# Refining a minibinder against a Methanobrevibacter metal-binding protein

The surface covered by the binder ran from the target's N-terminal helix across neighbouring strands to nearby loops, mixing hydrophobic side chains with exposed backbone and acidic groups. The target was a metal-binding protein from Methanobrevibacter, or possibly one domain of it, and the 76-residue minibinder met it with its second and third helices.

Target sequence: MDNIDKVWDKLLKITNNLENMEAKIINIGTVETGMWTLLKCKYGCSNYGKSLGCPPYTPTADEMEKVLRCYDVGILLRTKDDMGTINKVVVDLEYFALDIEFFKAFALGAGRCKICERCNLSQCIHPKLHRPSMEACGIDVQTTAKNNGYNQMIGVENGEKFYYDYGLLLID

Starting binder: GKTIEEYKKAAKEIMKSVEEYLKSKEADSRDMRQAENLIKQLQKSKNPELARQLLEAIISAIRRIEKKAEEEKERN

A model of the two together, with the target as the first chain:
């Protein structure tokens, strides 16, 4: 039986009660897309065209908006400068959610894929582990985070600047 | 804080207030499914913190329905 409580309980278990992570349930309608994000990827990112997890191989913002219309609820996660934890947690949650019959569950991570030294652009050789980032799919992460009460993308701790990294589990 | 039953009661009251809008057949079908699914998940919930978050998500969804309705009026 599909139950979001169970997905949340799994999250608490694998993160030791959110010890080093923040998370909240969100309605997917708060997730904003924008075609302008393509400009940031194409002209502002050295990985454009070099990974299946980056444009132009990922959904465009317009395609992602249509994908998002298929969902109502998700979990938005963030960490302080720890993309690896985000990516591991959100993928683990996807598989758990699928296992309890949320058949559309899908994970969106943070940052570029770092599984392979050089991406095989013909076909991913780690399709069970690789997931694109929110931003690579045309999601406006800053606006999405702000819509859900996460107003900061950058913080300072011990005099050091850090970035919040965000992930999203699309559940149902 | 509030109890899980108070959150469930609040969600039912919010949905009743939206039903007249739904009967107008002007509501986006996605907005309807979103609100319904969130309420179903809240009604199943046994976790007070999660129930609170689900209620917040329901309120956010209702605000989006209201915002879309106002934007439609301004364009028409």
């Amino acid at each position: 039986m599909d139950n979001i409580d169970k997905v949340w309980d799994k999250l608490l278990k694998i993160t030791n009660n959110l010890e080093n992570m923040e998370a909240k349930i969100i309605n997917i309608g708060t997730v904003e897309t924008g075609m302008w994000t393509l400009l940031k990827c194409k002209y502002g990112c050295s990985n454009y065209g070099k990974s299946l997890g980056c444009p132009p191989y990922t959904p465009t913002a317009d395609e992602m908006e249509k994908v998002l219309r298929c969902y109502d609820v998700g979990i938005l996660l963030r960490t302080k400068d720890d993309m690896g934890t985000i990516n591991k947690v959100v993928v683990d949650l996807e598989y758990f959610a699928l296992d309890i019959e949320f058949f559309k569950a899908f994970a969106l991570g943070a940052g570029r894929c770092k599984i392979c030294e050089r991406c095989n652009l013909s076909q991913c050789i780690h399709p069970k582990l690789h997931r694109p980032s929110m931003e690579a799919c045309g999601i406006d992460v800053q606006t999405t985070a702000k819509n859900n009460g996460y107003n900061q993308m950058i913080g300072v701790e011990n005099g050091e600047k850090f970035y919040y990294d965000y992930g999203l589990l699309l559940i149902d | 804080g509030k109890t899980i039953e108070e959150y469930k009661k609040a969600a039912k009251e919010i949905m009743k207030s939206v039903e007249e809008y739904l009967k107008s057949k002007e509501a986006d079908s996605r907005d309807m499914r979103q609100a319904e699914n969130l309420i179903k998940q809240l009604q199943k919930s046994k976790n007070p913190e999660l129930a609170r978050q689900l209620l917040e998500a329901i309120i956010s969804a209702i605000r989006r329905i209201e915002k879309k309705a106002e934007e439609e009026k301004e364009r028409n």

All structures and effects of mutations described here came from computational prediction, not from measurement. Each mutant was built on the best design so far, called the parent, and compared with it. Mutated residues belong to the binder, and the residues they touch belong to the target.

## 1. Gln34 to Gly, Leu54 to Tyr

Gln34, in helix 2, lay against Asn27 and Asp72, while Leu54, in helix 3, rested on Ile25. The mutant was predicted to bind better and became the parent.

Gly34 gave up most of its contact, but Tyr54 kept Ile25, reached Ile4 and hydrogen-bonded to Asp5. A ring tipped with a hydroxyl plausibly suits this boundary between hydrophobic and acidic surface, though glycine may also have contributed.

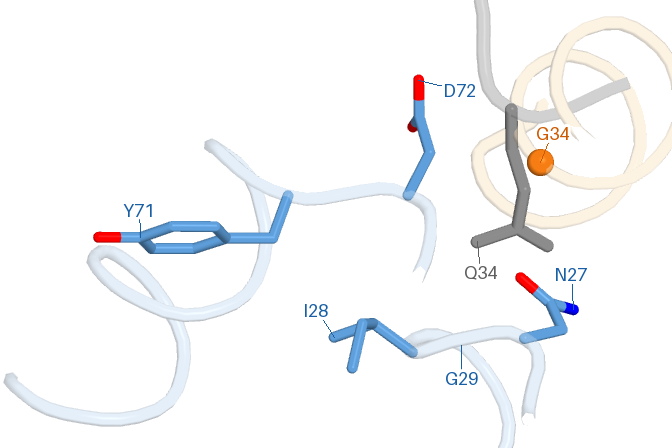
Gln34 to Gly near target Asn27 and Asp72, with the old side chain gray, the new residue orange and target residues blue. Each close-up shows one of several predicted models, with close polar atoms joined by dashes; the text counts only contacts that most of the models share.

## 2. Leu50 to Tyr, Ala57 to Lys

In helix 3, Leu50 touched Asp5, Trp8 and Ile25, and Ala57 sat on Ile26. The calculation strongly disfavored the pair.

No reliable binding pose emerged. Both replacements were larger and more polar, so crowding was a possible cause.

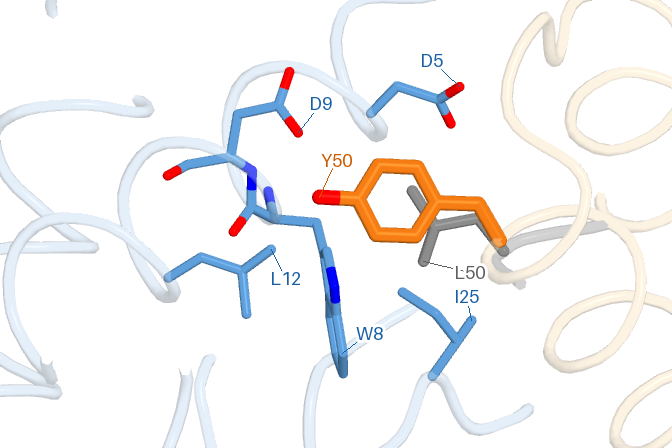
Leu50 to Tyr, overlaid on the parent's pose, beside target Asp5, Trp8 and Ile25.

## 3. Ser60 to Asp, Ala61 to Leu

Further along helix 3, Ser60 grazed Thr30 and Asn147, and Ala61 rested on Asn27. These mutations were predicted to be tolerated, without clear gain, and the parent stayed.

Asp60 remained peripheral, while Leu61 added contact with Gly29. Binder Asp28 gained a salt bridge to target Arg69, but packing on Val73 and Ile25 diminished, so gains and losses may have cancelled.

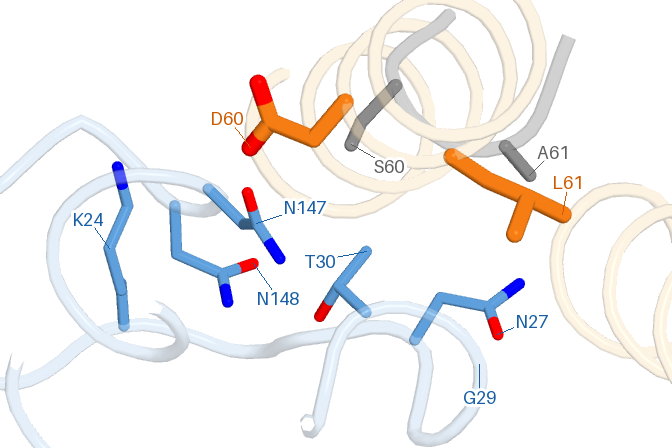
Ser60 to Asp and Ala61 to Leu, with target Asn27, Gly29, Thr30 and Asn147.

## 4. Gly34 to His, Leu50 to Arg

Gly34 only brushed Asn27 and Asp72, whereas Leu50 covered Asp5, Trp8 and Ile25. This mutant was predicted to bind far worse.

It could not be placed with confidence. Arginine may have brought an unwelcome charge to the hydrophobic surface around Trp8, but the histidine's share was unknown.

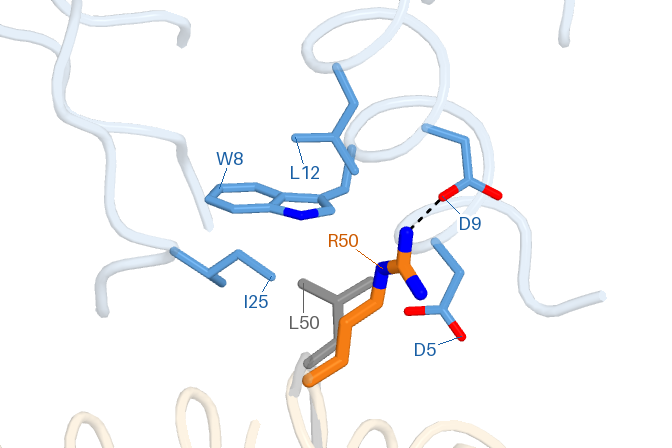
Leu50 to Arg near target Asp5, Trp8 and Ile25.

## 5. Arg33 to Lys, Lys46 to Glu

Arg33, in helix 2, formed a salt bridge with Asp72 and a hydrogen bond to the Arg69 backbone. Lys46, in the following loop, scarcely reached Asp5. The mutations were predicted to weaken binding.

Lys33 lost both bonds despite keeping the charge, which suggested that arginine's longer reach and branched tip mattered. Glu46 stayed marginal, though its charge may have repelled Asp5.

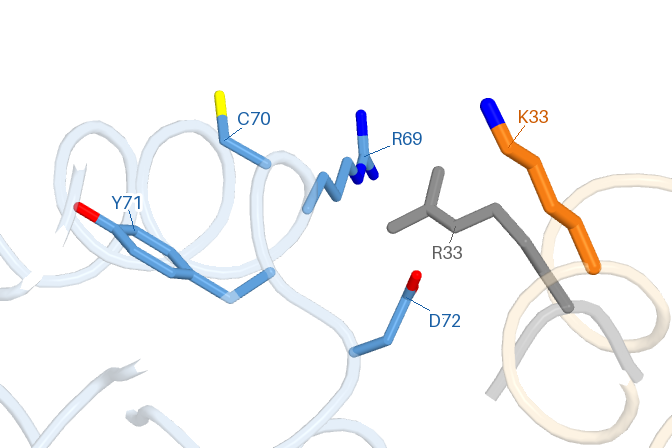
Arg33 to Lys beside target Arg69 and Asp72.

## 6. Arg30 to Glu, Tyr54 to Trp, Ala61 to Val, Arg64 to Ser

Arg30, in helix 2, bonded to the backbone of Leu68 and Tyr71. Tyr54 contacted Ile4, Asp5 and Ile25, Ala61 touched Asn27, and Arg64, in helix 3, engaged Gly29, Thr30 and Glu32. The combination was predicted to be highly damaging.

The pose became uncertain. Losing both arginines and the tyrosine hydroxyl probably removed too many polar anchors together.

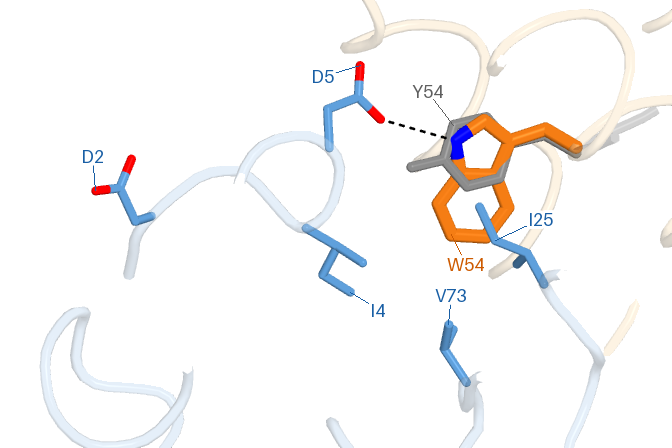
Tyr54 to Trp among target Ile4, Asp5 and Ile25.

## 7. Ala57 to Ser, Arg64 to Asn

Ala57 lay on Ile26. Arg64 rested on Gly29 and Thr30, bonded to the Gly29 backbone and paired with Glu32. The swaps were predicted to diminish binding.

Ser57 found the Ile25 backbone, and Asn64 kept the bond to Gly29 but lost Glu32. Binder Gln53 also shed its packing on Lys24 and Ile25. Additional backbone hydrogen bonds apparently did not repay these losses.

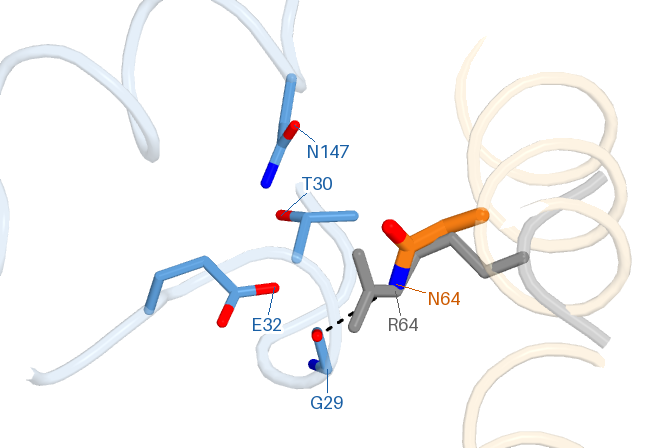
Arg64 to Asn near target Gly29, Thr30 and Glu32.

## 8. Ser45 to His, Ala61 to Thr

Ser45, in the loop between helices 2 and 3, hydrogen-bonded to Asp5, and Ala61 touched Asn27. The calculation disfavored this mutant by a wide margin.

His45 retained the bond and Thr61 added one to Asn27. Binder Arg30 changed partners, and binder Leu50 left Ile25, hinting at a shifted fit, but the contacts did not explain so large a drop.

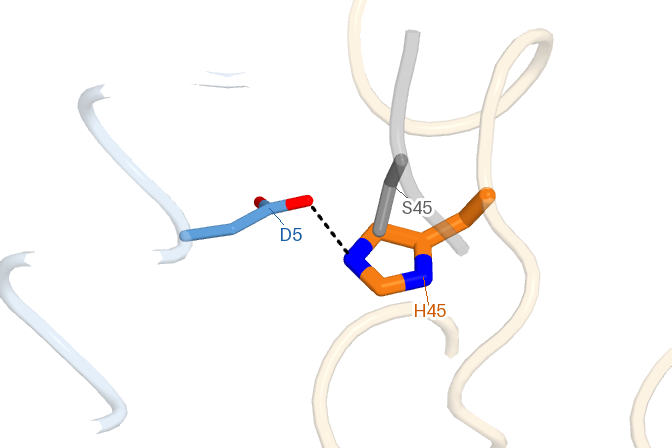
Ser45 to His beside target Asp5.

## 9. Asn37 to Lys, Leu50 to Ile, Ser60 to Tyr, Arg64 to Tyr

Asn37, in helix 2, bonded to Asp72 and touched Val73. Leu50 covered Asp5, Trp8 and Ile25, Ser60 skimmed Thr30 and Asn147, and Arg64 engaged Gly29, Thr30 and Glu32. Together the mutations were predicted to boost binding, and all were carried forward.

Lys37 formed salt bridges with Asp72 and Asp172, while Ile50 stayed on Asp5 and Trp8. Tyr60 spread onto Asn148 and Gly149. Tyr64 lay across Gly29, Thr30 and Asn147 and hydrogen-bonded to Glu32. Complementary charge and broader coverage were likely reasons, although no mutation was tested alone.

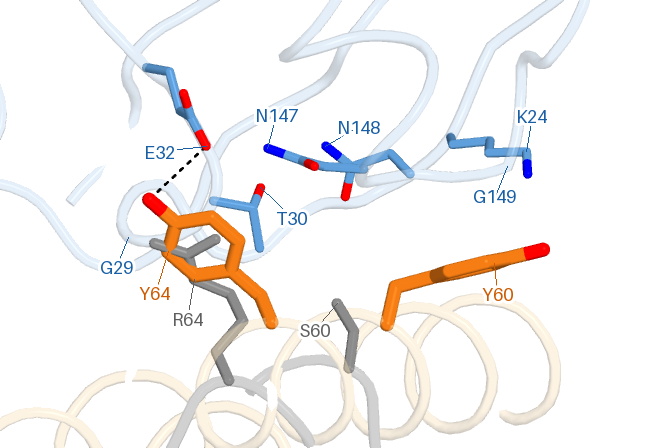
Ser60 to Tyr and Arg64 to Tyr, with target Thr30, Glu32, Asn147, Asn148 and Gly149.

## 10. Ile50 to Val, Ala57 to Leu

Ile50 leaned on Asp5 and Trp8, and Ala57 now touched both Ile25 and Ile26. The mutant was predicted to bind much worse.

No dependable pose was found, although both residues remained hydrophobic. Size may have mattered, with valine too short or leucine too bulky against the strand.

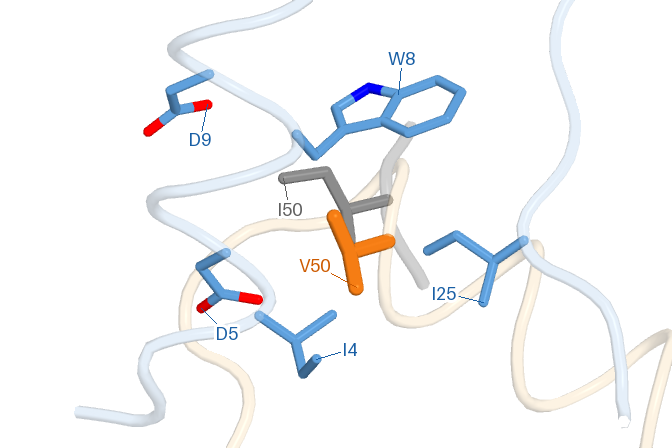
Ile50 to Val near target Asp5 and Trp8.

## 11. Leu38 to Tyr, Gln41 to Arg, Ile50 to Lys, Tyr60 to Thr

In helix 2, Leu38 contacted Asn27 and Val73, and Gln41 touched Ile4. Ile50 met Asp5 and Trp8, and Tyr60 covered Asn148 and Gly149. These mutations were predicted to weaken binding sharply.

The complex was too uncertain to interpret. Adding charges beside Ile4 and Trp8 could have been costly, as could enlarging residue 38 or shrinking residue 60.

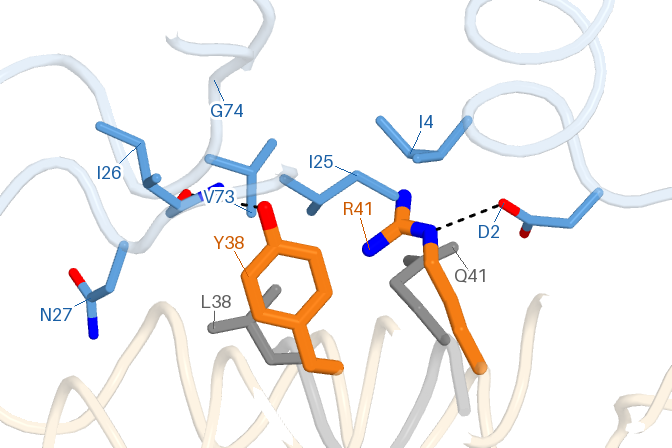
Leu38 to Tyr and Gln41 to Arg, with target Ile4, Asn27 and Val73.

## 12. Arg33 to Lys, Asn47 to Arg, Ile50 to Asn, Ala57 to Trp

Arg33 held Arg69 and Asp72, and the loop residue Asn47 grazed Asp9. Ile50 rested on Asp5 and Trp8, and Ala57 on Ile25 and Ile26. The set was heavily disfavored by the calculation.

It yielded no trustworthy pose. Tryptophan probably needed more room than alanine's site offered, and the changes at 33 and 50 may have compounded the problem.

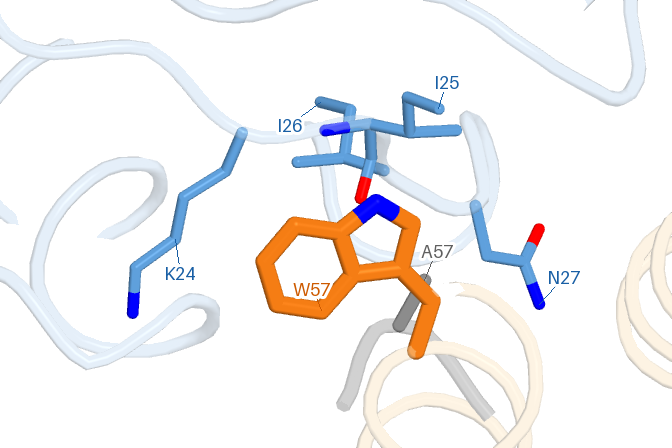
Ala57 to Trp against target Ile25 and Ile26.

## 13. Arg33 to Leu, Leu38 to Ala, Lys44 to Arg, Gln53 to Ala

Arg33 bonded to Arg69 and Asp72, Leu38 touched Asn27 and Val73, and Lys44, late in helix 2, brushed Asp2. Gln53, in helix 3, lay on Trp8 and Ile25 and bonded to the latter's backbone. The mutations were predicted to diminish binding greatly.

The binder's position was unresolved, plausibly because both helices had lost anchoring side chains.

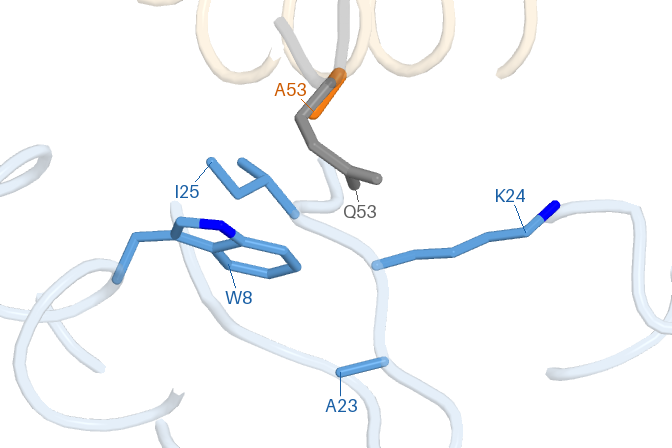
Gln53 to Ala, overlaid on the parent's pose, near target Trp8 and Ile25.

## 14. Arg33 to Asp, Gln41 to Ile, Ser45 to Phe, Ala57 to Leu

Arg33 held Arg69 and Asp72, Gln41 touched Ile4, Ser45 bonded to Asp5, and Ala57 sat on Ile25 and Ile26. This combination was predicted to be severely damaging.

No convincing arrangement emerged. Asp33 would face the like charge of Asp72, Phe45 could not replace serine's hydrogen bond, and Leu57 may have crowded the strand.

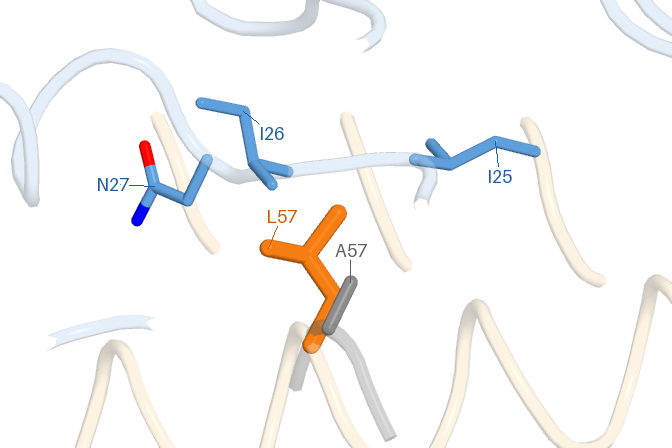
Ala57 to Leu beside target Ile25, Ile26 and Asn27.

## 15. Ala35 to Pro, Gln41 to Tyr

Ala35, in helix 2, barely reached Asn27, and Gln41 rested on Ile4. The pair was predicted to be advantageous and was kept.

Tyr41 spanned Ile4 and Val73 and hydrogen-bonded to Asp172, while binder Tyr54 gained a bond to the Asp5 backbone. Tyrosine again seemed to match a mixed hydrophobic and acidic site. Pro35 made little contact, but an effect on helix shape could not be excluded.

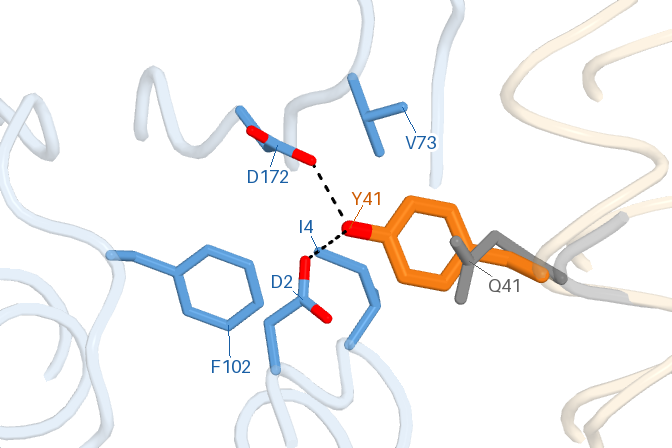
Gln41 to Tyr among target Ile4, Val73 and Asp172.

## What the predictions favor

Mutant 15 was the best overall, with a confidently modelled interface, and was predicted to bind far better than the starting design. It combined the mutations of mutants 1, 9 and 15.

Final binder: GKTIEEYKKAAKEIMKSVEEYLKSKEADSRDMRGPEKLIKYLQKSKNPEIARQYLEAIIYAIRYIEKKAEEEKERN

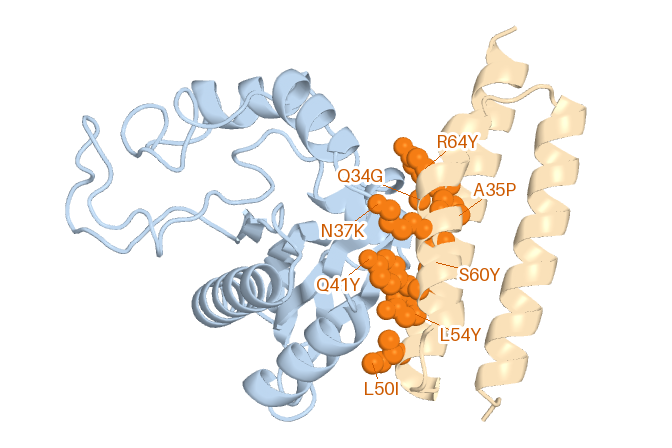
The final complex, with the target pale blue, the binder pale orange and side chains that differ from the start as orange spheres.

Because mutations always came in groups, preferences at single positions remain inferences. The predictions favored binder tyrosines at 41 and 54, covering the hydrophobic patch of target Ile4, Ile25 and Val73 while bonding to neighbouring aspartates. Tyrosines at 60 and 64 extended coverage toward target Asn147 to Gly149 and Glu32. Binder Arg33 and Lys37 supplied positive charge opposite target Asp72, with the lysine also reaching Asp172.

Between these anchors, the favored binders kept Leu38 on Val73, leucine or isoleucine at 50 on Trp8, Gln53 along the Ile25 backbone, a small Ser45 beside Asp5, and alanine at 57 against the strand. The calculations argued against replacing Arg33, putting polar, charged or differently sized residues at 50, and, most consistently, adding bulk at 57.